# Minibinder variants against a bacterial DinB-like domain-containing protein

The target was a bacterial DinB-like domain-containing protein.

Target sequence: MNWTELLKNEIEHTYTVTEGLLDLVEDDSLDWKPCAENNWMTTGQLLRHITDACGAAIRGFVTGDWGLPEGVEFSDLPPEEMLPPAEKLPTIERVARAKELLAMDKKLALDMLAQCDESALANNIANAPWDSSEMVLGHRLLQMIDHLSQHKGQLFYYLKLQGKPVHTGHLWGA

Starting binder sequence: MIVPLLIEILAQLLDESTDPEERREIREAIRQADEVGPDRENPNYDPTVRAAIRLIKEVRERRAQ

This is the structural model for those sequences.
């Protein structure tokens, strides 16, 4: 198995599981959160973040387009220590919209992977704007899929806490 | 990726703001950013992101005085 086959399989699996979990979310539960304390995402905030957790970052690694307008640099952004609590994250108003955005994000991830040849994935060092580690492009893309997988795990737990009839098969795609 | 970060910052600035005109500016910036953010190819994406970054800097400068 090469990087191309591995990444394609992981994208298809992770998005499939995430899509299945979205089918169990209800619109009237989007304001629910596990704890009333600060720094907890609502279900809607988690869904909104899920739709932006992978494909957009893959585009950044593959094309250099991190979503910054031309002429804007990361140094133009506010310092990280000024970032607000998680409850200030944008939300989403309908599960149907989250499904649409996730489908767009999946297509973006696959389209970006299709732009890479195996040699680039295996050999090209791709630096992230958030760390100084040197990793090959294939490994960076795998990290973004893992990022989405972590959040789908959070969604599974949210659904369990809400009393939805979830089980291990929903988490692993069975 | 960038737009959710800008909205998060704007939402915090809104909670801290006591000036009605400033609050109106921030709410409108959040609304526009949320509208364009999902679609990098939206022709309003770049102008909206630039305006949000500018507003964040302006508000922080006012408070540093």
């Amino acid at each position: 198995m090469n990087w191309t086959e591995l990444l394609k399989n992981e994208i298809e699996h992770t998005y499939t599981v995430t899509e299945g979990l979205l089918d169990l979310v209800e619109d009237d539960s989007l304001d629910w959160k596990p704890c009333a304390e600060n720094n907890w995402m609502t279900t809607g905030q988690l869904l909104r973040h899920i739709t932006d957790a992978c494909g957009a970052a893959i585009r950044g690694f593959v094309t250099g387009d991190w979503g910054l307008p031309e002429g804007v640099e990361f140094s133009d952004l506010p310092p990280e220590e000024m970032l607000p609590p998680a409850e200030k994250l944008p939300t989403i108003e309908r599960v149907a919209r989250a499904k649409e955005l996730l489908a767009m994000d999946k297509k973006l991830a696959l389209d970006m992977l299709a732009q890479c040849d195996e040699s680039a994935l295996a050999n090209n060092i791709a630096n992230a704007p958030w760390d100084s580690s040197e990793m090959v492009l294939g490994h960076r893309l795998l990290q973004m899929i893992d990022h989405l997988s972590q959040h789908k795990g959070q969604l599974f737990y949210y659904l369990k806490l809400q009393g939805k009839p979830v089980h291990t098969g929903h988490l692993w795609g069975a | 990726m960038i737009v959710p970060l800008l909205i998060e910052i704007l939402a915090q600035l809104l909670d801290e703001s006591t000036d009605p005109e400033e609050r109106r500016e921030i709410r409108e910036a959040i609304r526009q950013a949320d509208e364009v953010g999902p679609d990098r190819e939206n022709p309003n994406y770049d102008p909206t992101v630039r305006a949000a970054i500018r507003l964040i800097k302006e508000v922080r400068e006012r408070r540093a005085q």

Every structure, and every verdict on whether a swap strengthened, weakened or maintained binding, was computed rather than measured.

## Step 1: M1N/I9L

The double swap M1N/I9L ranked far lower than the starting design, which remained the incumbent. Binder Met1 had rested against target Ala57, Trp66 and Trp130, with its backbone hydrogen-bonded to target Asp52. Ile9, in the binder's first helix, had touched target Pro78 and Leu83. The variant could not be placed reliably on the target. A short, polar asparagine probably suited the tryptophans poorly, but the altered branching at position 9 may also have contributed.

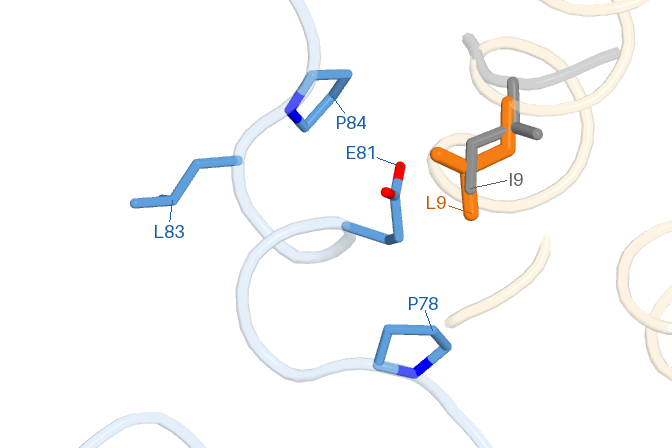
The I9L swap with target Pro78, Glu81, Leu83 and Pro84, showing the old side chain in gray, the new one in orange and target residues in blue. The close-ups each come from a single predicted structure, whose polar contacts are dashed; only those that persist from model to model count as bonds in the text.

## Step 2: R40P

With R40P, predicted affinity decreased sharply, and the swap was dropped. Arg40, in a binder loop, had lain against target Arg59 and formed a salt bridge with target Asp65. No dependable pose emerged for the variant. Proline cannot form that bridge and also restricts the backbone, so lost charge, lost reach or a reshaped loop could each have been responsible.

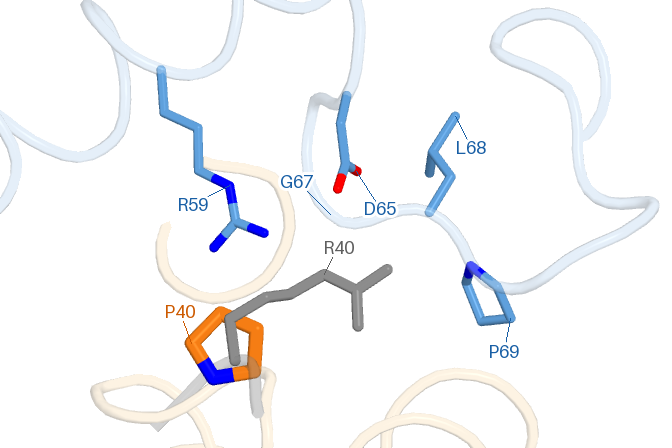
The R40P swap with target Arg59, Asp65, Gly67, Leu68 and Pro69.

## Step 3: A11W

A11W came out far behind the incumbent in the prediction. Ala11, on the binder's first helix, had sat against target Lys88. The tryptophan variant's placement was too uncertain for its contacts to be read, but a plausible explanation was that a large indole ring did not fit where a methyl group had met the target.

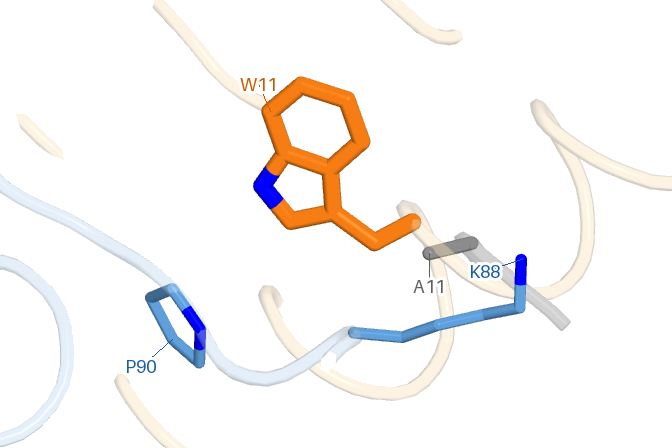
The A11W swap beside target Lys88 and Pro90.

## Step 4: M1F

M1F left predicted affinity about the same and was not adopted. Like methionine, binder Phe1 contacted target Trp66 and Trp130. It also reached target Phe74, but gave up target Ala57 and the backbone hydrogen bond to target Asp52.

Elsewhere, binder Ile2 met target Leu77, while target Glu81 gained a contact with binder Ile9 and a salt bridge with binder Arg60. Binder Leu5 and Ile9 lost target Leu83, and binder Gln12 lost target Pro84. The aromatic patch seemed to accept another hydrophobic side chain, with gains and losses roughly cancelling.

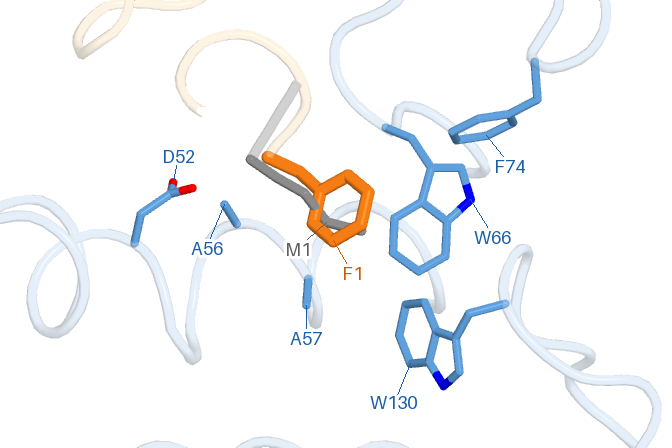
The M1F swap among target Asp52, Ala57, Trp66, Phe74 and Trp130.

## Step 5: A11G

The modelled interaction got weaker with A11G, so alanine stayed. Binder Gly11 only grazed target Lys88, and binder Ile9 lost its contact with target Leu83. Glycine removes the methyl group and tends to loosen a helix. Since tryptophan had also ranked lower, position 11 appeared to suit a small, helix-favoring side chain that still reached the lysine.

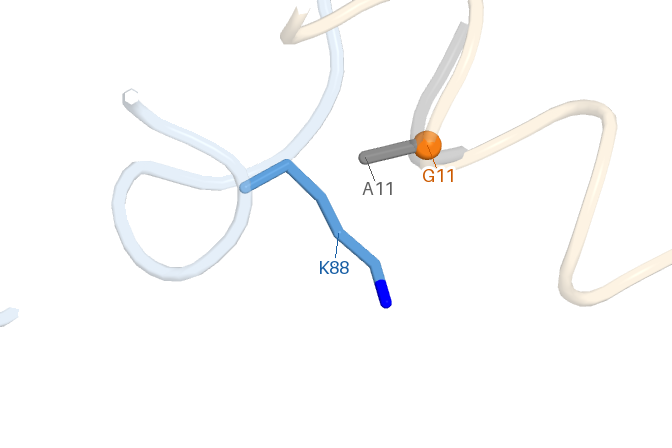
The A11G swap next to target Lys88.

## Step 6: R40I

Predicted affinity was much lower with R40I, and the incumbent stood. The variant had no well-defined position on the target. Isoleucine does not lock the backbone as proline does, yet it too lacks the length and charge with which binder Arg40 had paired with target Asp65. Together, the two swaps pointed to the loss of arginine's side chain as the likely common cause.

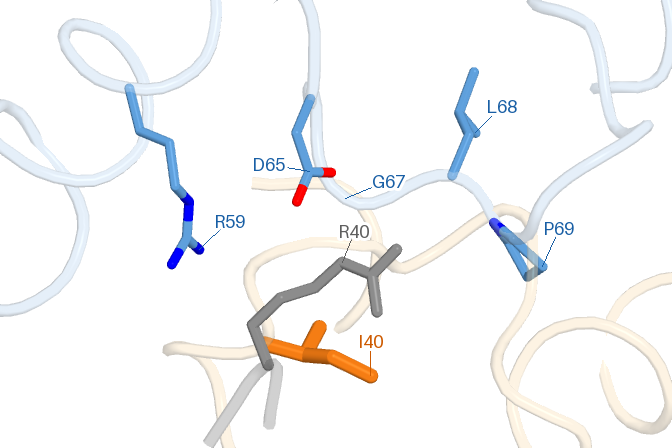
The R40I variant laid onto the earlier design's pose, with target Arg59, Asp65, Gly67, Leu68 and Pro69.

## Step 7: M1R

M1R ranked far lower and was discarded. The model offered no trustworthy arrangement of the complex, but the swap put a charge at a position that had faced target Ala57, Trp66 and Trp130. A need for a hydrophobic residue there would fit this result, the tolerance of phenylalanine and the drop seen when asparagine came with I9L.

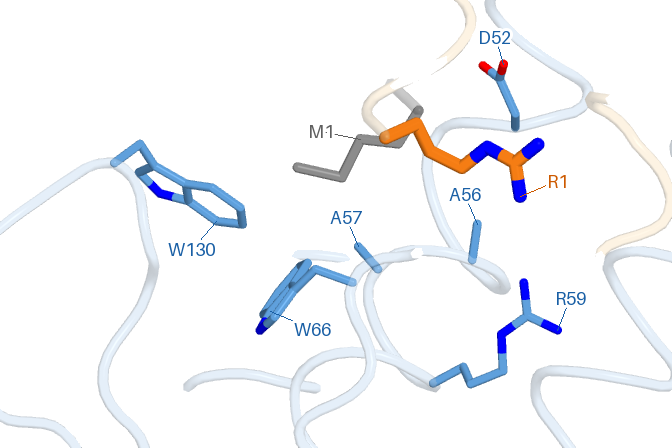
The M1R swap with target Asp52, Ala57, Arg59, Trp66 and Trp130.

## Step 8: I2V/D46E

The pair I2V/D46E came out behind in the prediction, and neither swap was kept. Binder Ile2 had covered target Gly67 and Leu68, while Asp46, in the binder's third helix, had touched Pro69 of the same target loop. Valine shortened one side chain by a carbon and glutamate lengthened the other. Either could have disturbed the fit along that loop, and the uncertain pose left the cause open.

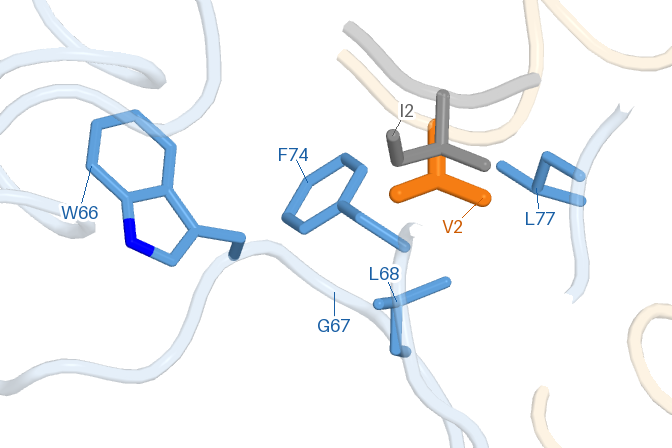
The I2V swap near target Trp66, Gly67, Leu68, Phe74 and Leu77.

## Step 9: I7T/I56Y

Predicted affinity decreased with I7T/I56Y, leaving the incumbent in place. Binder Ile7 had leaned on target Pro90, whereas Ile56, in the binder's third helix, had only brushed target Pro78. The variant's binding mode was unresolved. The smaller, more polar threonine may have weakened a hydrophobic contact, or tyrosine may have been too bulky, but the two effects were not separated.

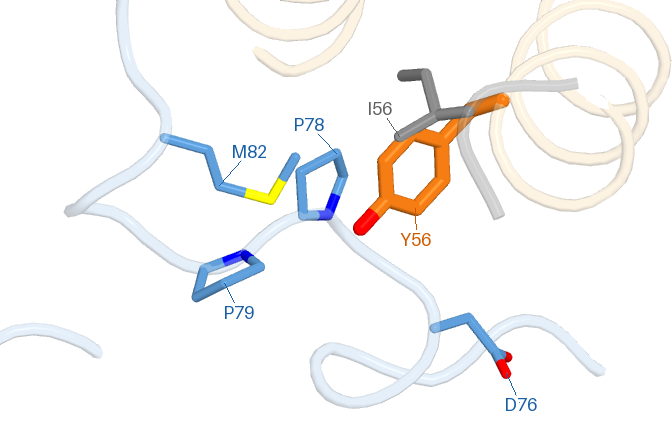
The I56Y swap with target Asp76, Pro78, Pro79 and Met82.

## Step 10: D46M/R60D

D46M/R60D ranked level with the incumbent and was not carried forward. Binder Met46 stretched along target Gly67, Leu68 and Pro69, where aspartate had met only the proline. Further along the third helix, binder Asp60 made no lasting contact, whereas arginine had touched target Met82.

Binder Arg40 gained a hydrogen bond to the backbone of target Asp65 but came close to the like charge of target Arg59, and binder Ile2 lost target Gly67. Both swaps may have been neutral, or one may have offset the other.

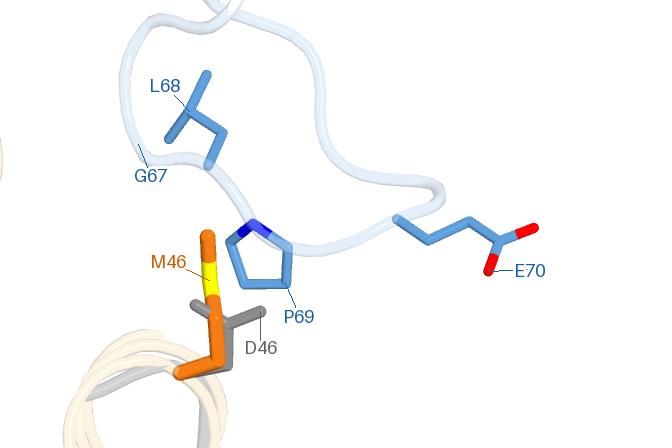
The D46M swap alongside target Gly67, Leu68, Pro69 and Glu70.

## Step 11: Q12N

Q12N made little difference to predicted affinity, so the starting design remained the incumbent. Gln12, on the binder's first helix, had rested on target Pro84, and the shorter asparagine only skimmed target Pro84 and Lys88. Binder Ile56 meanwhile settled against target Pro78. The glutamine's contact seemed either minor or easily compensated.

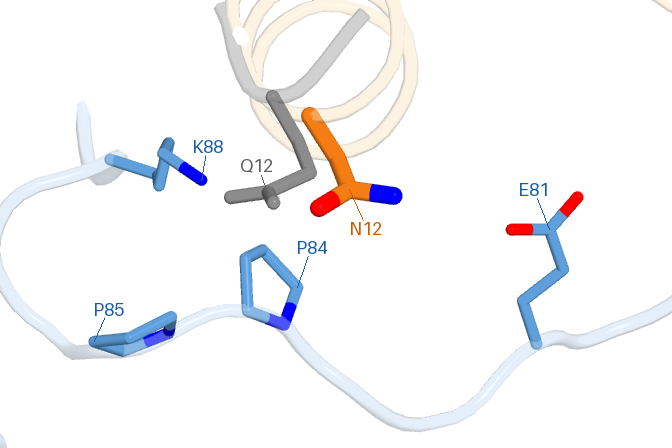
The Q12N swap with target Glu81, Pro84, Pro85 and Lys88.

## Step 12: L6I/G37W

With L6I/G37W, predicted affinity increased, and the variant became the incumbent. Gly37, in a binder loop, had made no consistent contact with the target. Binder Trp37 lay against target Arg48, Asp52 and Pro90 and hydrogen-bonded to the aspartate. In the first helix, binder Leu6 had hardly reached target Leu77, and its replacement had no regular partner. Binder Asp46 also gained a hydrogen bond to the backbone of target Glu70.

Tryptophan offers both a broad ring and a hydrogen-bond donor, which plausibly suited this partly charged surface. The contacts made it the likelier contributor, although neither swap was tested alone.

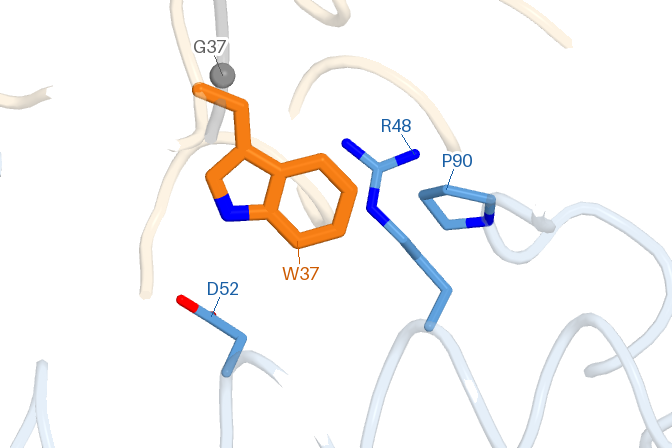
The G37W swap with target Arg48, Asp52 and Pro90.

## Step 13: E8A

E8A came out ahead of the new incumbent in the prediction and was kept alongside L6I/G37W. Ala8, in the binder's first helix, touched target Pro84, Lys88 and Leu89, just as glutamate had. The differences lay with its neighbors: binder Leu5 gained target Met82 and Pro84, and binder Ile9 exchanged target Pro78 for Glu81.

The glutamate had formed no salt bridge with target Lys88, so its charge may have been a burden in largely nonpolar surroundings. A small, helix-favoring alanine probably let this face of the binder seat more comfortably.

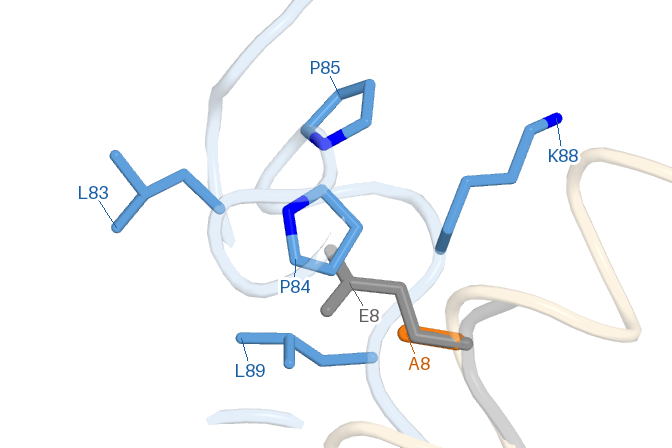
The E8A swap among target Leu83, Pro84, Pro85, Lys88 and Leu89.

## Step 14: R40P

R40P, now made on the incumbent carrying L6I/E8A/G37W, left the modelled interaction much weaker and was rejected. Binder Arg40 had contacted target Arg59 and Asp65, forming a salt bridge with the latter and a hydrogen bond to the backbone of target Leu68. Proline retained only a marginal contact with target Arg59. Binder Leu5 also lost target Met82, and the backbone of binder Asp34 lost its hydrogen bond to target Arg48. The gains made elsewhere had apparently not made the arginine dispensable.

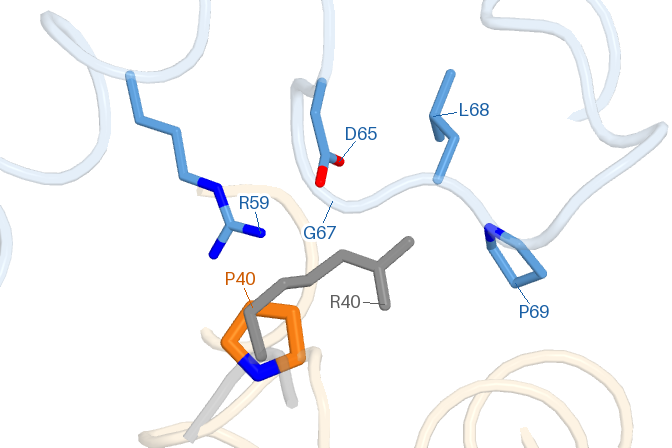
The R40P swap beside target Arg59, Asp65, Gly67, Leu68 and Pro69.

## Step 15: P4L/D46I

P4L/D46I ranked lower, and the incumbent was unchanged. Pro4, early in the binder's first helix, had touched target Pro90, and leucine additionally reached target Arg48 and Asp52. Binder Ile46 still met target Pro69 but lacked aspartate's hydrogen bond to the backbone of target Glu70. Binder Met1 gained target Trp66, binder Trp37 traded target Pro90 for Leu101, and packing against target Lys88 was gained by binder Asp15 and lost by binder Ala8.

Leucine may have covered charged groups without offering them a polar partner, though the swap at position 46 could also have carried the cost.

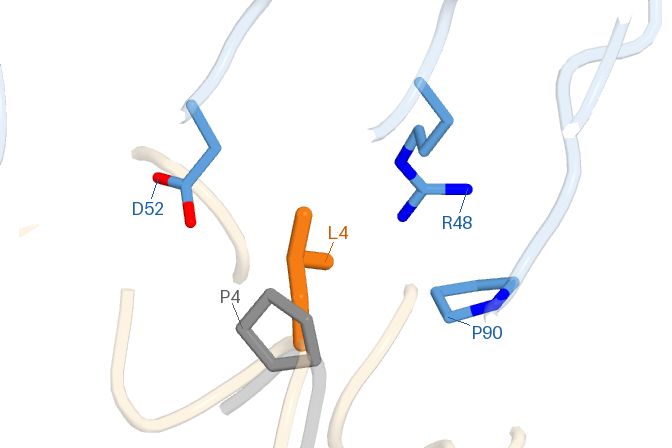
The P4L swap with target Arg48, Asp52 and Pro90.

## Step 16: P4N

Predicted affinity was higher with P4N, which joined the incumbent. Binder Asn4 kept proline's contact with target Pro90 and added hydrogen bonds to target Arg48 and Asp52. An amide can accept a hydrogen bond from arginine while donating one to aspartate, which probably explained the gain and was something leucine could not do.

Binder Met1 picked up target Trp66, binder Ile2 reached target Phe74, and binder Trp37 shifted from target Pro90 to Leu101. Hydrogen bonds were lost between the binder's Asp34 backbone and target Arg48, and between binder Asp46 and the target's Glu70 backbone, suggesting that neither was essential.

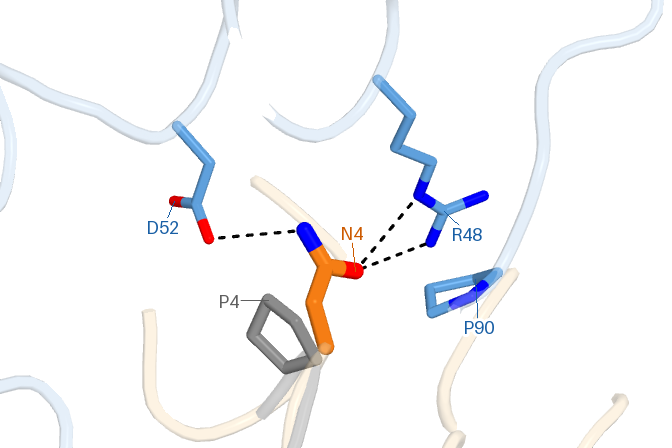
The P4N swap with target Arg48, Asp52 and Pro90.

## Step 17: I2L/I56G

The modelled interaction held about steady with I2L/I56G, and the pair was not retained. Binder Leu2 stayed on target Gly67 and Leu68 but missed target Phe74. Binder Ile56 had only grazed target Glu81, so glycine had little contact to lose. Binder Ile9 gained target Pro78 and Pro84, and binder Gln12 also met the latter. Against that, binder Met1 lost target Trp66, and binder Leu5 lost target Met82 and Pro84. The packing seemed to be redistributed without net benefit.

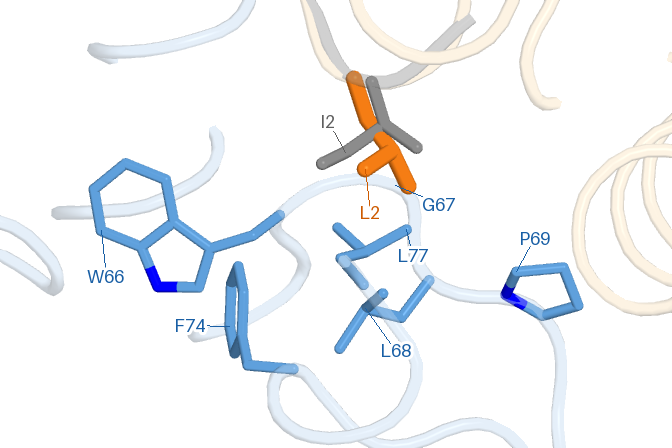
The I2L swap near target Trp66, Gly67, Leu68, Pro69, Phe74 and Leu77.

## Step 18: Q12M

Q12M roughly tied with the incumbent in the prediction, so glutamine stayed. Binder Met12 kept glutamine's contacts with target Pro85 and Lys88 and added target Pro84, while binder Ile2 lost target Phe74. As with asparagine earlier, the result suggested that position 12 was fairly indifferent to length and polarity.

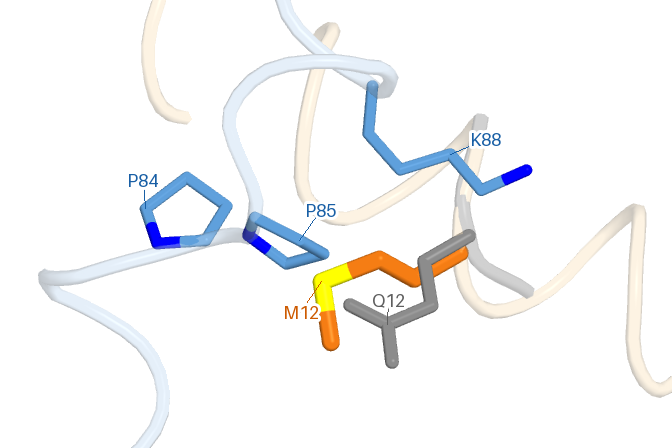
The Q12M swap beside target Pro84, Pro85 and Lys88.

## The best design

The best design was the incumbent from step 16, carrying P4N/L6I/E8A/G37W. It ranked far higher than the starting design, and its interface was predicted with confidence.

Final binder sequence: MIVNLIIAILAQLLDESTDPEERREIREAIRQADEVWPDRENPNYDPTVRAAIRLIKEVRERRAQ

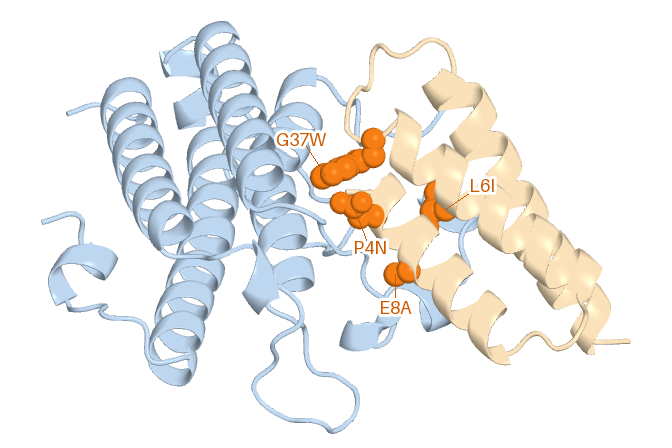
The whole final complex, with the target in pale blue, the binder in pale orange and the side chains that differ from the start as orange spheres.

## What this target wants from a binder

The predictions favored arginine at binder position 40, paired with target Asp65, and a hydrophobic methionine or phenylalanine at position 1, against target Trp66 and Trp130. At target Arg48 and Asp52 they favored hydrogen-bonding partners: asparagine at binder position 4 and probably tryptophan at 37, which was only introduced together with L6I. Where the first helix met the target around Lys88, alanine ranked best among the residues tried at binder positions 8 and 11.

The final model also had hydrophobic contacts from binder Ile2, Leu5, Ile7, Val49 and Ile53. Salt bridges joined binder Asp15 to target Lys88, binder Asp34 to target Arg48, and binder Lys57 to target Asp76, though no swap tested them. Binder Arg60 paired with target Glu80 and Glu81. Binder position 12 was permissive, and positions 56 and 60 each tolerated a change within a double swap.

The predictions argued against proline or isoleucine at binder position 40, arginine at 1, glutamate at 8, and either tryptophan or glycine at 11. With less certainty, because the evidence came from paired swaps, they also argued against small polar residues at 1 and 7, and against a purely hydrophobic side chain at 4, where it faced the target's charged pair.